# Changes at the interface of a nanobody designed against EthA

The starting design was a 113-residue nanobody set against a helix and nearby loops of EthA, an FAD-containing monooxygenase from Bradyrhizobium altum. All structures and outcomes here were computed by a structure prediction model, and none was tested experimentally.

Target sequence: MDFRERISYRGVMIEGMPNMAYTQGYFRSSWTLRCDLVCDWVCRLLAHMREHGHAEVRPIVAAADAGMQRLSWIEADNFNAGYVLRAQDAMFGQGDRQPWRHDMEYAEERVALTAASLQDDALAYR

Starting binder sequence: DVQLQASGGGSVQAGGSLRLSCVASQNLPDNVLTGWYRQVPGSQRERVALIARDVTLYAGSVEGRFTISRDNAKNSIYLQMNNLKPEDSAVYYCRALEYGSYWGQGTQVTVSS

Computed backbone of the complex, before any changes:
């Protein structure tokens, strides 16, 4: 599957890609706030994997989400800088619902990432 | 489509209490991000409280006075509002953010001084 055909998992991981997390800051607020959230979530994920003996994790679109609408990685109403818009053709996308959609708002993401279950049908462990 | 129905608004004197309810048309998993927002005419909608599982967040102006809670068996989210102030007067909306930004019908809260 082409990288551009993949979708983001919670704005942290990419569908089908194992053992990979990325950081992206908020475009309209402090960049480091999101980095802190992502790092905290990754640490929780690694602790979970160690506790359960998992060596690999990858996001997989579950059957319940197979029909979701695919959206651009960054929606135009969230941020509209020329260099971001030019990059979207080369980027992965997102889905229209959690865990495949991210709202790029700190308060919402703080609650959502803190509450996210690591026993998630969208996460395949090996 | 998930539909959300907010209720429990009304008129109350300052210092009083109200409990808002929001019922979802479909079962929402307990880790789905949901919350309460409010809007005064002429202003932008503002976040009041959020919940997913047992994780909560409150606006500073309501912290200590409002409590968000969830009853998964009833597919419902509640906002207990205590020690109400005139500035809490607004239309209150509930929302489930993980299922396509669904907004509930608002319920009017009016607090008299």
């Amino acid at each position: 599957m082409d990288f551009r055909e993949r979708i983001s998992y919670r704005g942290v991981m990419i569908e089908g890609m194992p053992n990979m997390a990325y950081t992206q800051g908020y475009f309209r607020s402090s960049w480091t706030l999101r980095c802190d959230l992502v790092c905290d979530w990754v640490c929780r994920l690694l602790a979970h994997m160690r506790e359960h003996g998992h060596a690999e994790v990858r996001p997989i679109v579950a059957a319940a989400d197979a029909g979701m609408q695919r959206l651009s990685w960054i929606e135009a109403d969230n941020f509209n800088a020329g260099y971001v818009l030019r990059a979207q053709d080369a980027m992965f996308g997102q889905g229209d619902r959690q865990p495949w959609r991210h709202d790029m708002e700190y308060a919402e993401e703080r609650v959502a990432l803190t509450a996210a279950s690591l026993q998630d049908d969208a996460l395949a462990y090996r | 489509d998930v539909q959300l129905q907010a209720s429990g608004g009304g008129s109350v004197q300052a210092g009083g209490s109200l409990r808002l309810s929001c019922v979802a048309s479909q079962n929402l998993p307990d880790n789905v991000l949901t919350g309460w927002y409010r809007q005064v005419p002429g202003s932008q909608r503002e976040r009041v409280a959020l919940i997913a599982r047992d994780v909560t967040l409150y606006a500073g102006s309501v912290e200590g006075r409002f409590t968000i809670s969830r009853d998964n068996a009833k597919n419902s989210i509640y906002l207990q509002m205590n020690n109400l102030k005139p500035e809490d007067s607004a239309v209150y909306y509930c929302r489930a953010l993980e299922y396509g930004s669904y907004w509930g019908q608002g319920t009017q809260v009016t607090v008299s001084s």

Numbering is sequential along each chain and follows no antibody scheme. The binder's L33 (CDR1) and L50, V55 and L57 (CDR2) gathered around V111 on the target helix. Framework residues Y37 and R47 met the target's E108 through a hydrogen bond and a salt bridge, respectively. R53 in CDR2 hydrogen-bonded to the backbone of the target's A115, and E98 in CDR3 rested on the target's Q98.

## L57→V

The binder's L57 lay against the target's A107 and V111. With valine there, predicted affinity was lower. The design had no reliable pose; the shorter side chain may have lost leucine's reach while offering nothing in exchange.

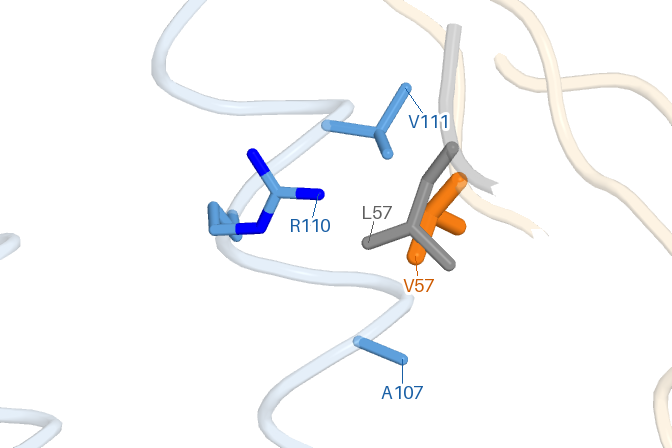
L57→V near the target's A107, R110 and V111, with the old side chain gray, the new one orange and target residues blue. These views use one predicted model apiece and draw its polar contacts as dashes; a bond that most other predictions lack is treated as absent in the text.

## L33→I + L97→I

L33 covered the target's E108 and V111, while L97 in CDR3 only grazed its D103. The double change scored about level with the start. Both isoleucines met E108, and I33 traded V111 for A112. The binder's R95 took over the salt bridge to E108 as R47 turned to the target's E105, suggesting rearrangement without net gain.

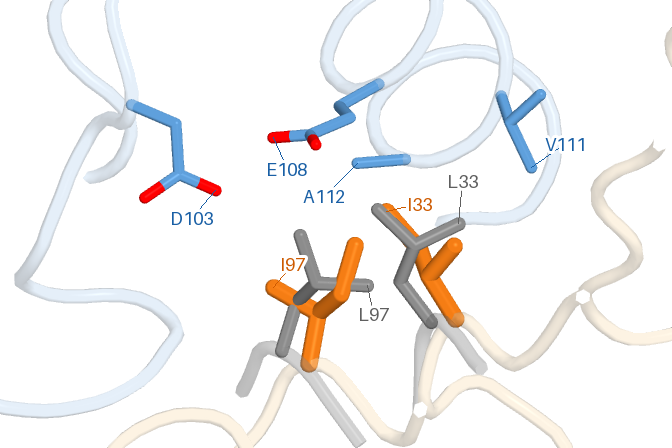
L33→I + L97→I with the target's D103, E108, V111 and A112.

## N31→M

N31 in CDR1 brushed the target's A115 and S117. Methionine left predicted affinity essentially unchanged. It made only faint contact with the target's Q98 and S117.

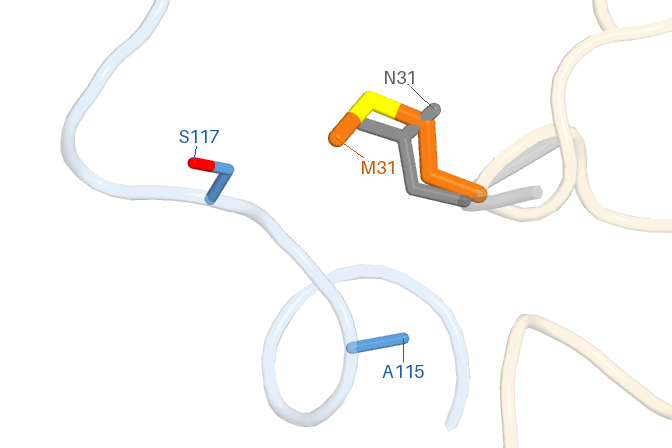
N31→M beside the target's A115 and S117.

## N31→D

The same loosely engaged asparagine became aspartate. This was a better predicted binder and became the best design so far. D31 hydrogen-bonded to the backbone of the target's S117, and the backbones of D31 and L33 bonded to its Q98. L33 also reached A112, although R47 lost its salt bridge. A carboxylate is a good acceptor for a backbone NH and may have helped seat CDR1.

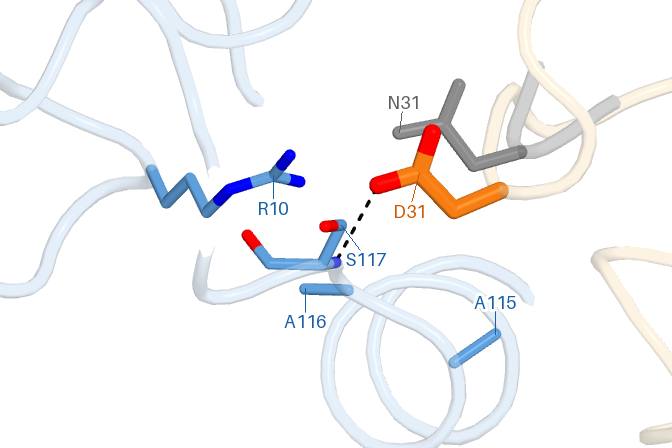
N31→D with the target's R10, A115, A116 and S117.

## L33→F + S101→K

L33 now touched the target's Q98, E108, V111 and A112, and S101 in CDR3 hydrogen-bonded to the target's R101. Predicted affinity was far lower after the two changes, and the binder could not be placed with confidence. Phenylalanine may have crowded the helix, or lysine may have been repelled by R101; the effects were not separated.

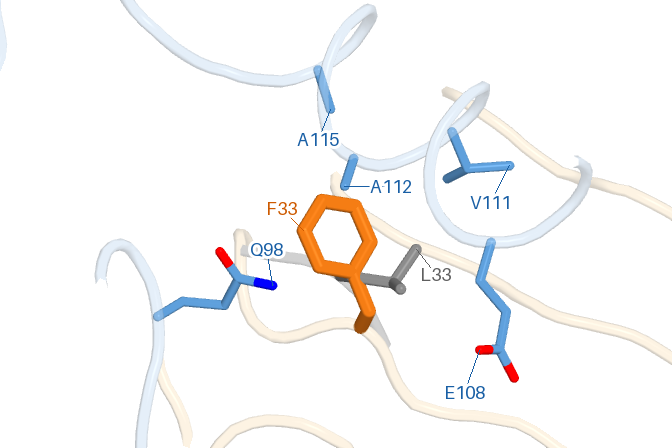
L33→F with the target's Q98, E108, V111, A112 and A115.

## D31→S + L33→M

D31 bonded to the target's Q98 and S117, and L33 joined Q98 to the helix contacts. This design scored far below the best so far and yielded no dependable pose. Losing either the carboxylate or leucine's branched shape could have unsettled CDR1.

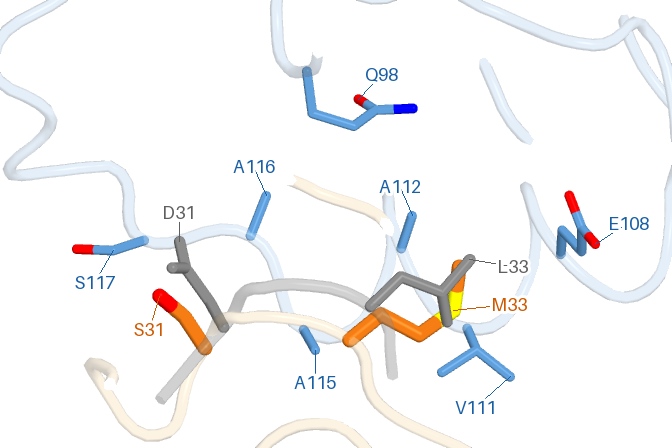
D31→S + L33→M near the target's Q98, E108, V111 and S117.

## V55→L

V55 nestled against the target's V111, T114 and A115. Leucine made a much poorer predicted binder, with an uncertain placement. Since both residues are hydrophobic, size or shape was the likelier problem.

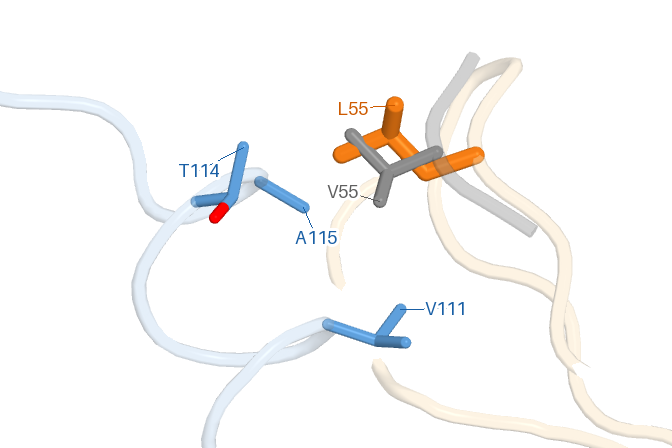
V55→L against the target's V111, T114 and A115.

## T56→Y

T56 in CDR2 only skirted the target's R110 and V111. Tyrosine scored about the same as the best design so far. Its contacts were equally faint, suggesting that this side chain lay mostly outside the interface.

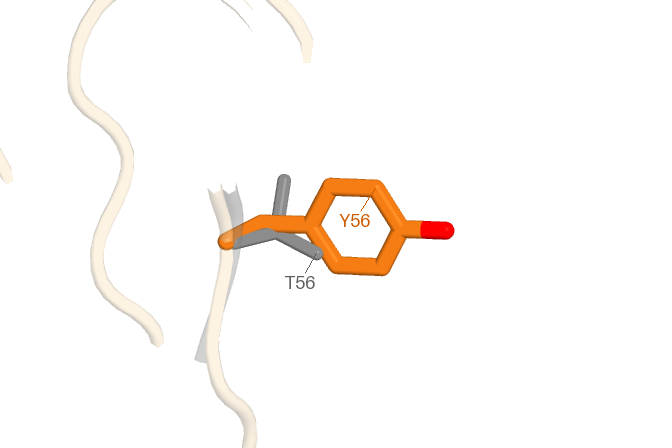
T56→Y, with no target residue close enough to be drawn.

## D31→F

Phenylalanine replaced the aspartate that bonded to the target's Q98 and S117. Predicted affinity was much lower, and no convincing pose emerged. The ring could not hydrogen-bond to S117, but neither could the tolerated methionine, so its rigid bulk may also have mattered in this design.

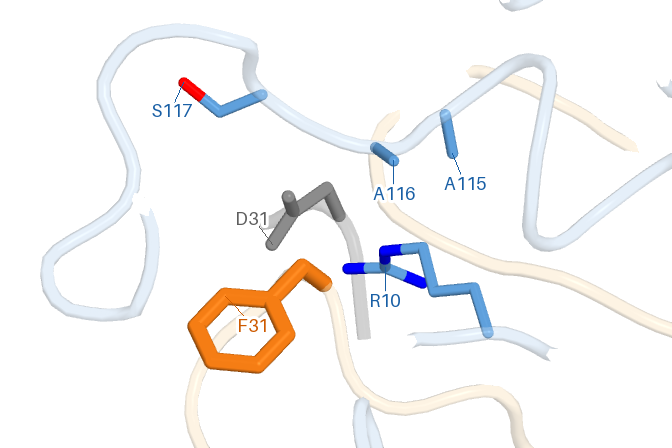
D31→F with the target's R10, A115, A116 and S117.

## Y99→D

Y99 in CDR3 leaned on the target's R97. Aspartate made little difference to predicted affinity. D99 was only marginally in contact with the target's D96 and R97, and the binder's S101 lost its hydrogen bond. The tyrosine's packing apparently contributed little here.

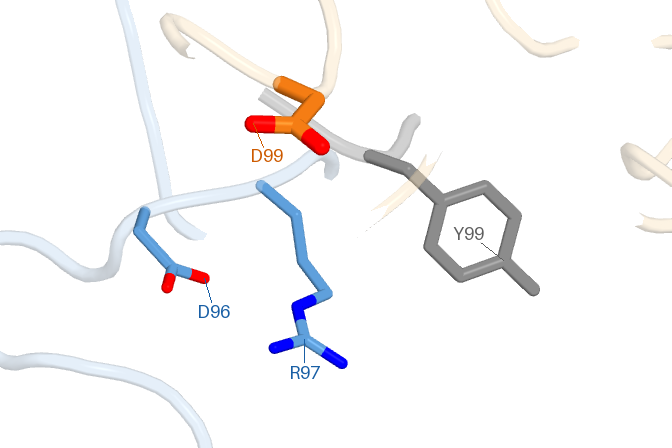
Y99→D near the target's D96 and R97.

## L50→K

L50 sat centrally, over the target's A107, E108 and V111. With lysine, the design scored far below the best so far and had no well-defined pose. Although E108 offered an opposite charge, burying a charged group beside A107 and V111 probably cost too much.

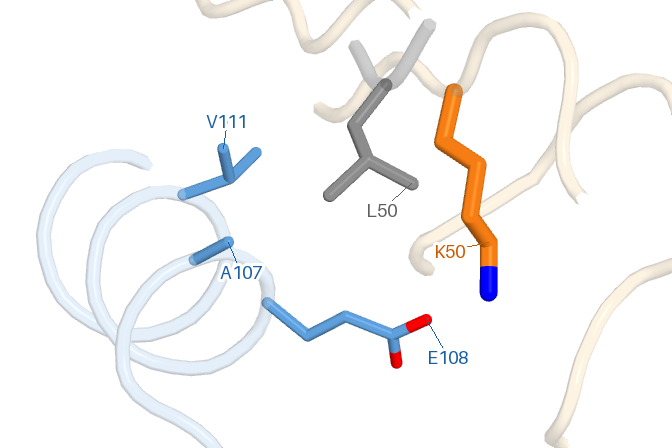
L50→K facing the target's A107, E108 and V111.

## L57→D

L57, still against the target's A107 and V111, became aspartate. Predicted affinity was higher, and this change was carried forward with N31→D. D57 formed a salt bridge with the target's R110, and the backbone of neighboring T56 bonded to the same arginine, while L33 lost A112. Charge pairing likely repaid the lost packing in a way valine could not.

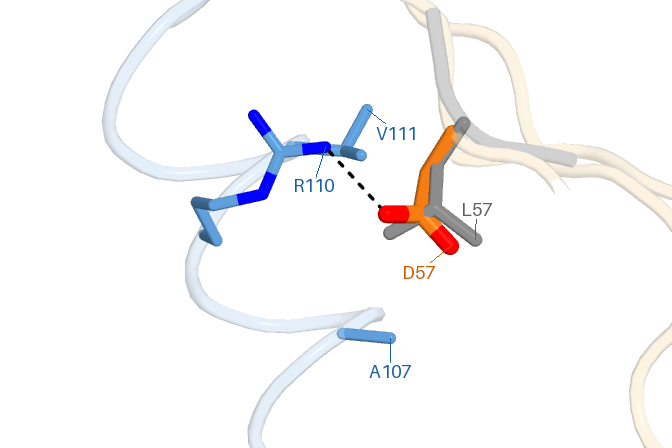
L57→D with the target's A107, R110 and V111.

## Y99→D with D57 present

In the updated design, Y99 had no persistent contact with the target. Replacing it again left predicted affinity about where it was. D99 also stayed unengaged, finding no lasting partner in the target's R97.

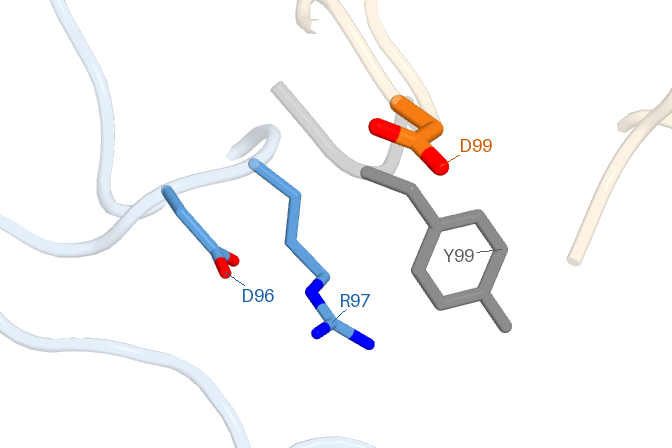
Y99→D with the target's D96 and R97.

## R53→Y + E98→L

R53 hydrogen-bonded to the backbone of the target's A115, while E98 now only grazed its R97 and Q98. The result was a poorer predicted binder. Y53 rested on A115 without the hydrogen bond, L98 found no stable contact, and D31 lost its bond to Q98. The binder's R95 also moved clear of the like-charged target R101, evidently without compensating. Losing the arginine's bond was a plausible cause, though neither change was tested alone.

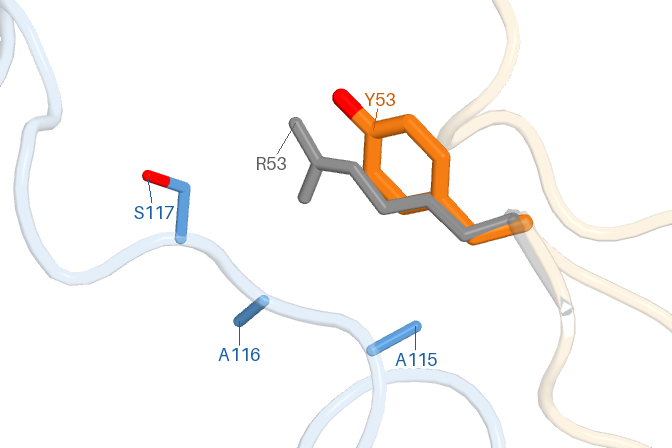
R53→Y beside the target's A115, A116 and S117.

## L50→R

Arginine replaced the leucine covering the target's A107, E108 and V111. Predicted affinity was far lower, and the binder's position was unresolved. As with lysine, a long, charged side chain seemed ill suited to this largely nonpolar spot.

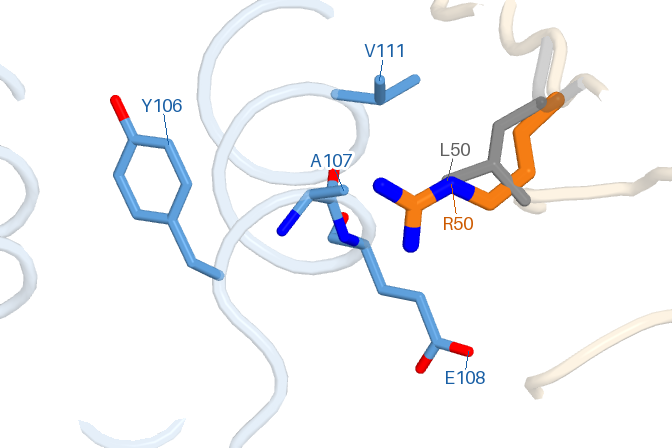
L50→R laid onto the earlier design's pose, with the target's Y106, A107, E108 and V111.

## E98→F + G100→Y

In CDR3, E98 lightly touched the target's R97 and Q98, and G100 its D96, R97 and R101. The design scored above the best so far, and both changes were kept. Y100 lay against D96 and R97, while F98 merely brushed Q98. Y99 gained a backbone-to-backbone hydrogen bond with the target's Q98 as D31 and L33 lost their bonds to it, and R95 moved clear of the target's R101. Closer engagement of this loop by CDR3 may explain the gain, which cannot be assigned to either change alone.

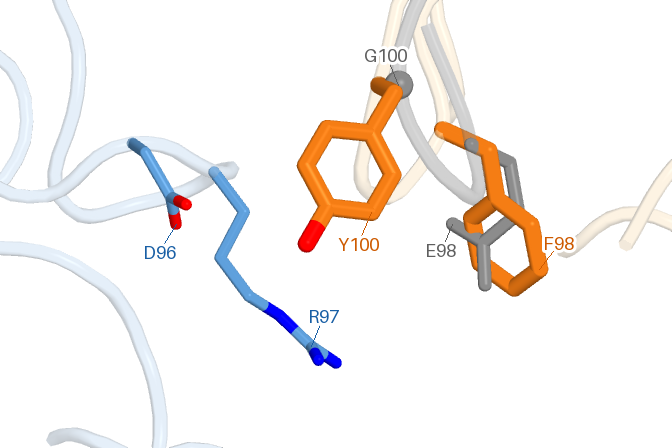
E98→F + G100→Y with the target's D96 and R97, the old binder laid onto the new pose.

## D31→Y + L50→V

D31 now touched the target's A116 and bonded to the S117 backbone, and L50 still spanned A107, E108 and V111. The pair scored about level with the best design so far and was not kept. Y31 rested on S117 and V50 retained only V111, while the binder's D57 and L97 picked up the target's A107 and M104, respectively. These contacts do not explain why tyrosine was tolerated at 31 when phenylalanine had not been.

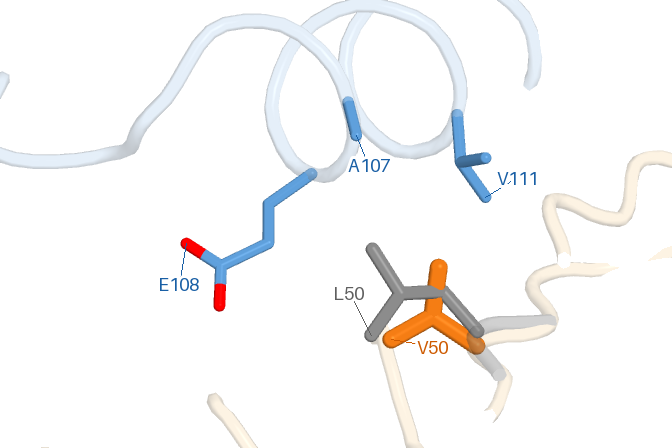
L50→V with the target's A107, E108 and V111.

## The final design

The best design overall carried N31→D + L57→D + E98→F + G100→Y. Its predicted affinity was far higher than the start's, and its interface was modelled with confidence.

Final binder sequence: DVQLQASGGGSVQAGGSLRLSCVASQNLPDDVLTGWYRQVPGSQRERVALIARDVTDYAGSVEGRFTISRDNAKNSIYLQMNNLKPEDSAVYYCRALFYYSYWGQGTQVTVSS

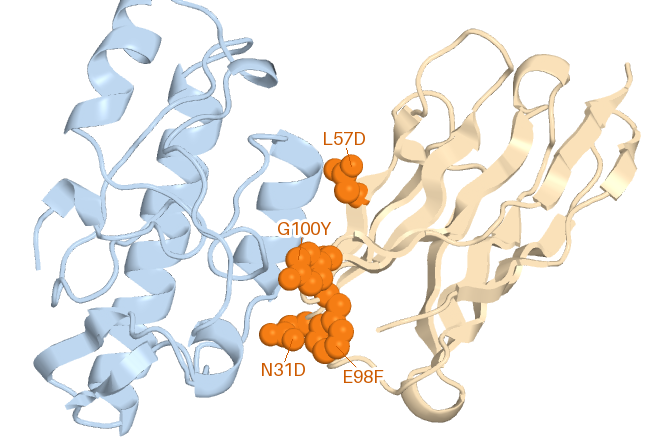
The final complex, with the target pale blue, the binder pale orange and side chains that differ from the start as orange spheres.

## What the predictions favor

The predictions favored aliphatic side chains around the target's V111: leucine at binder positions 33 and 50 and valine at 55. I33 and V50 were tolerated in paired changes. Polar partners surrounded this core, with the binder's Y37 and R95 meeting E108 and R53 bonding to the A115 backbone. The clearest gains came from aspartate at 31, for the target's S117 backbone, and at 57, for its R110. The aromatic pair F98 and Y100 also helped, with Y100 covering the target's D96 and R97, whereas the side chains at 56 and 99 mattered little where tested.

The predictions argued against positive charge at 50, leucine at 55, valine at 57 and phenylalanine at 31. They also cautioned against F33 or M33 and against replacing R53, although that evidence came only from paired changes.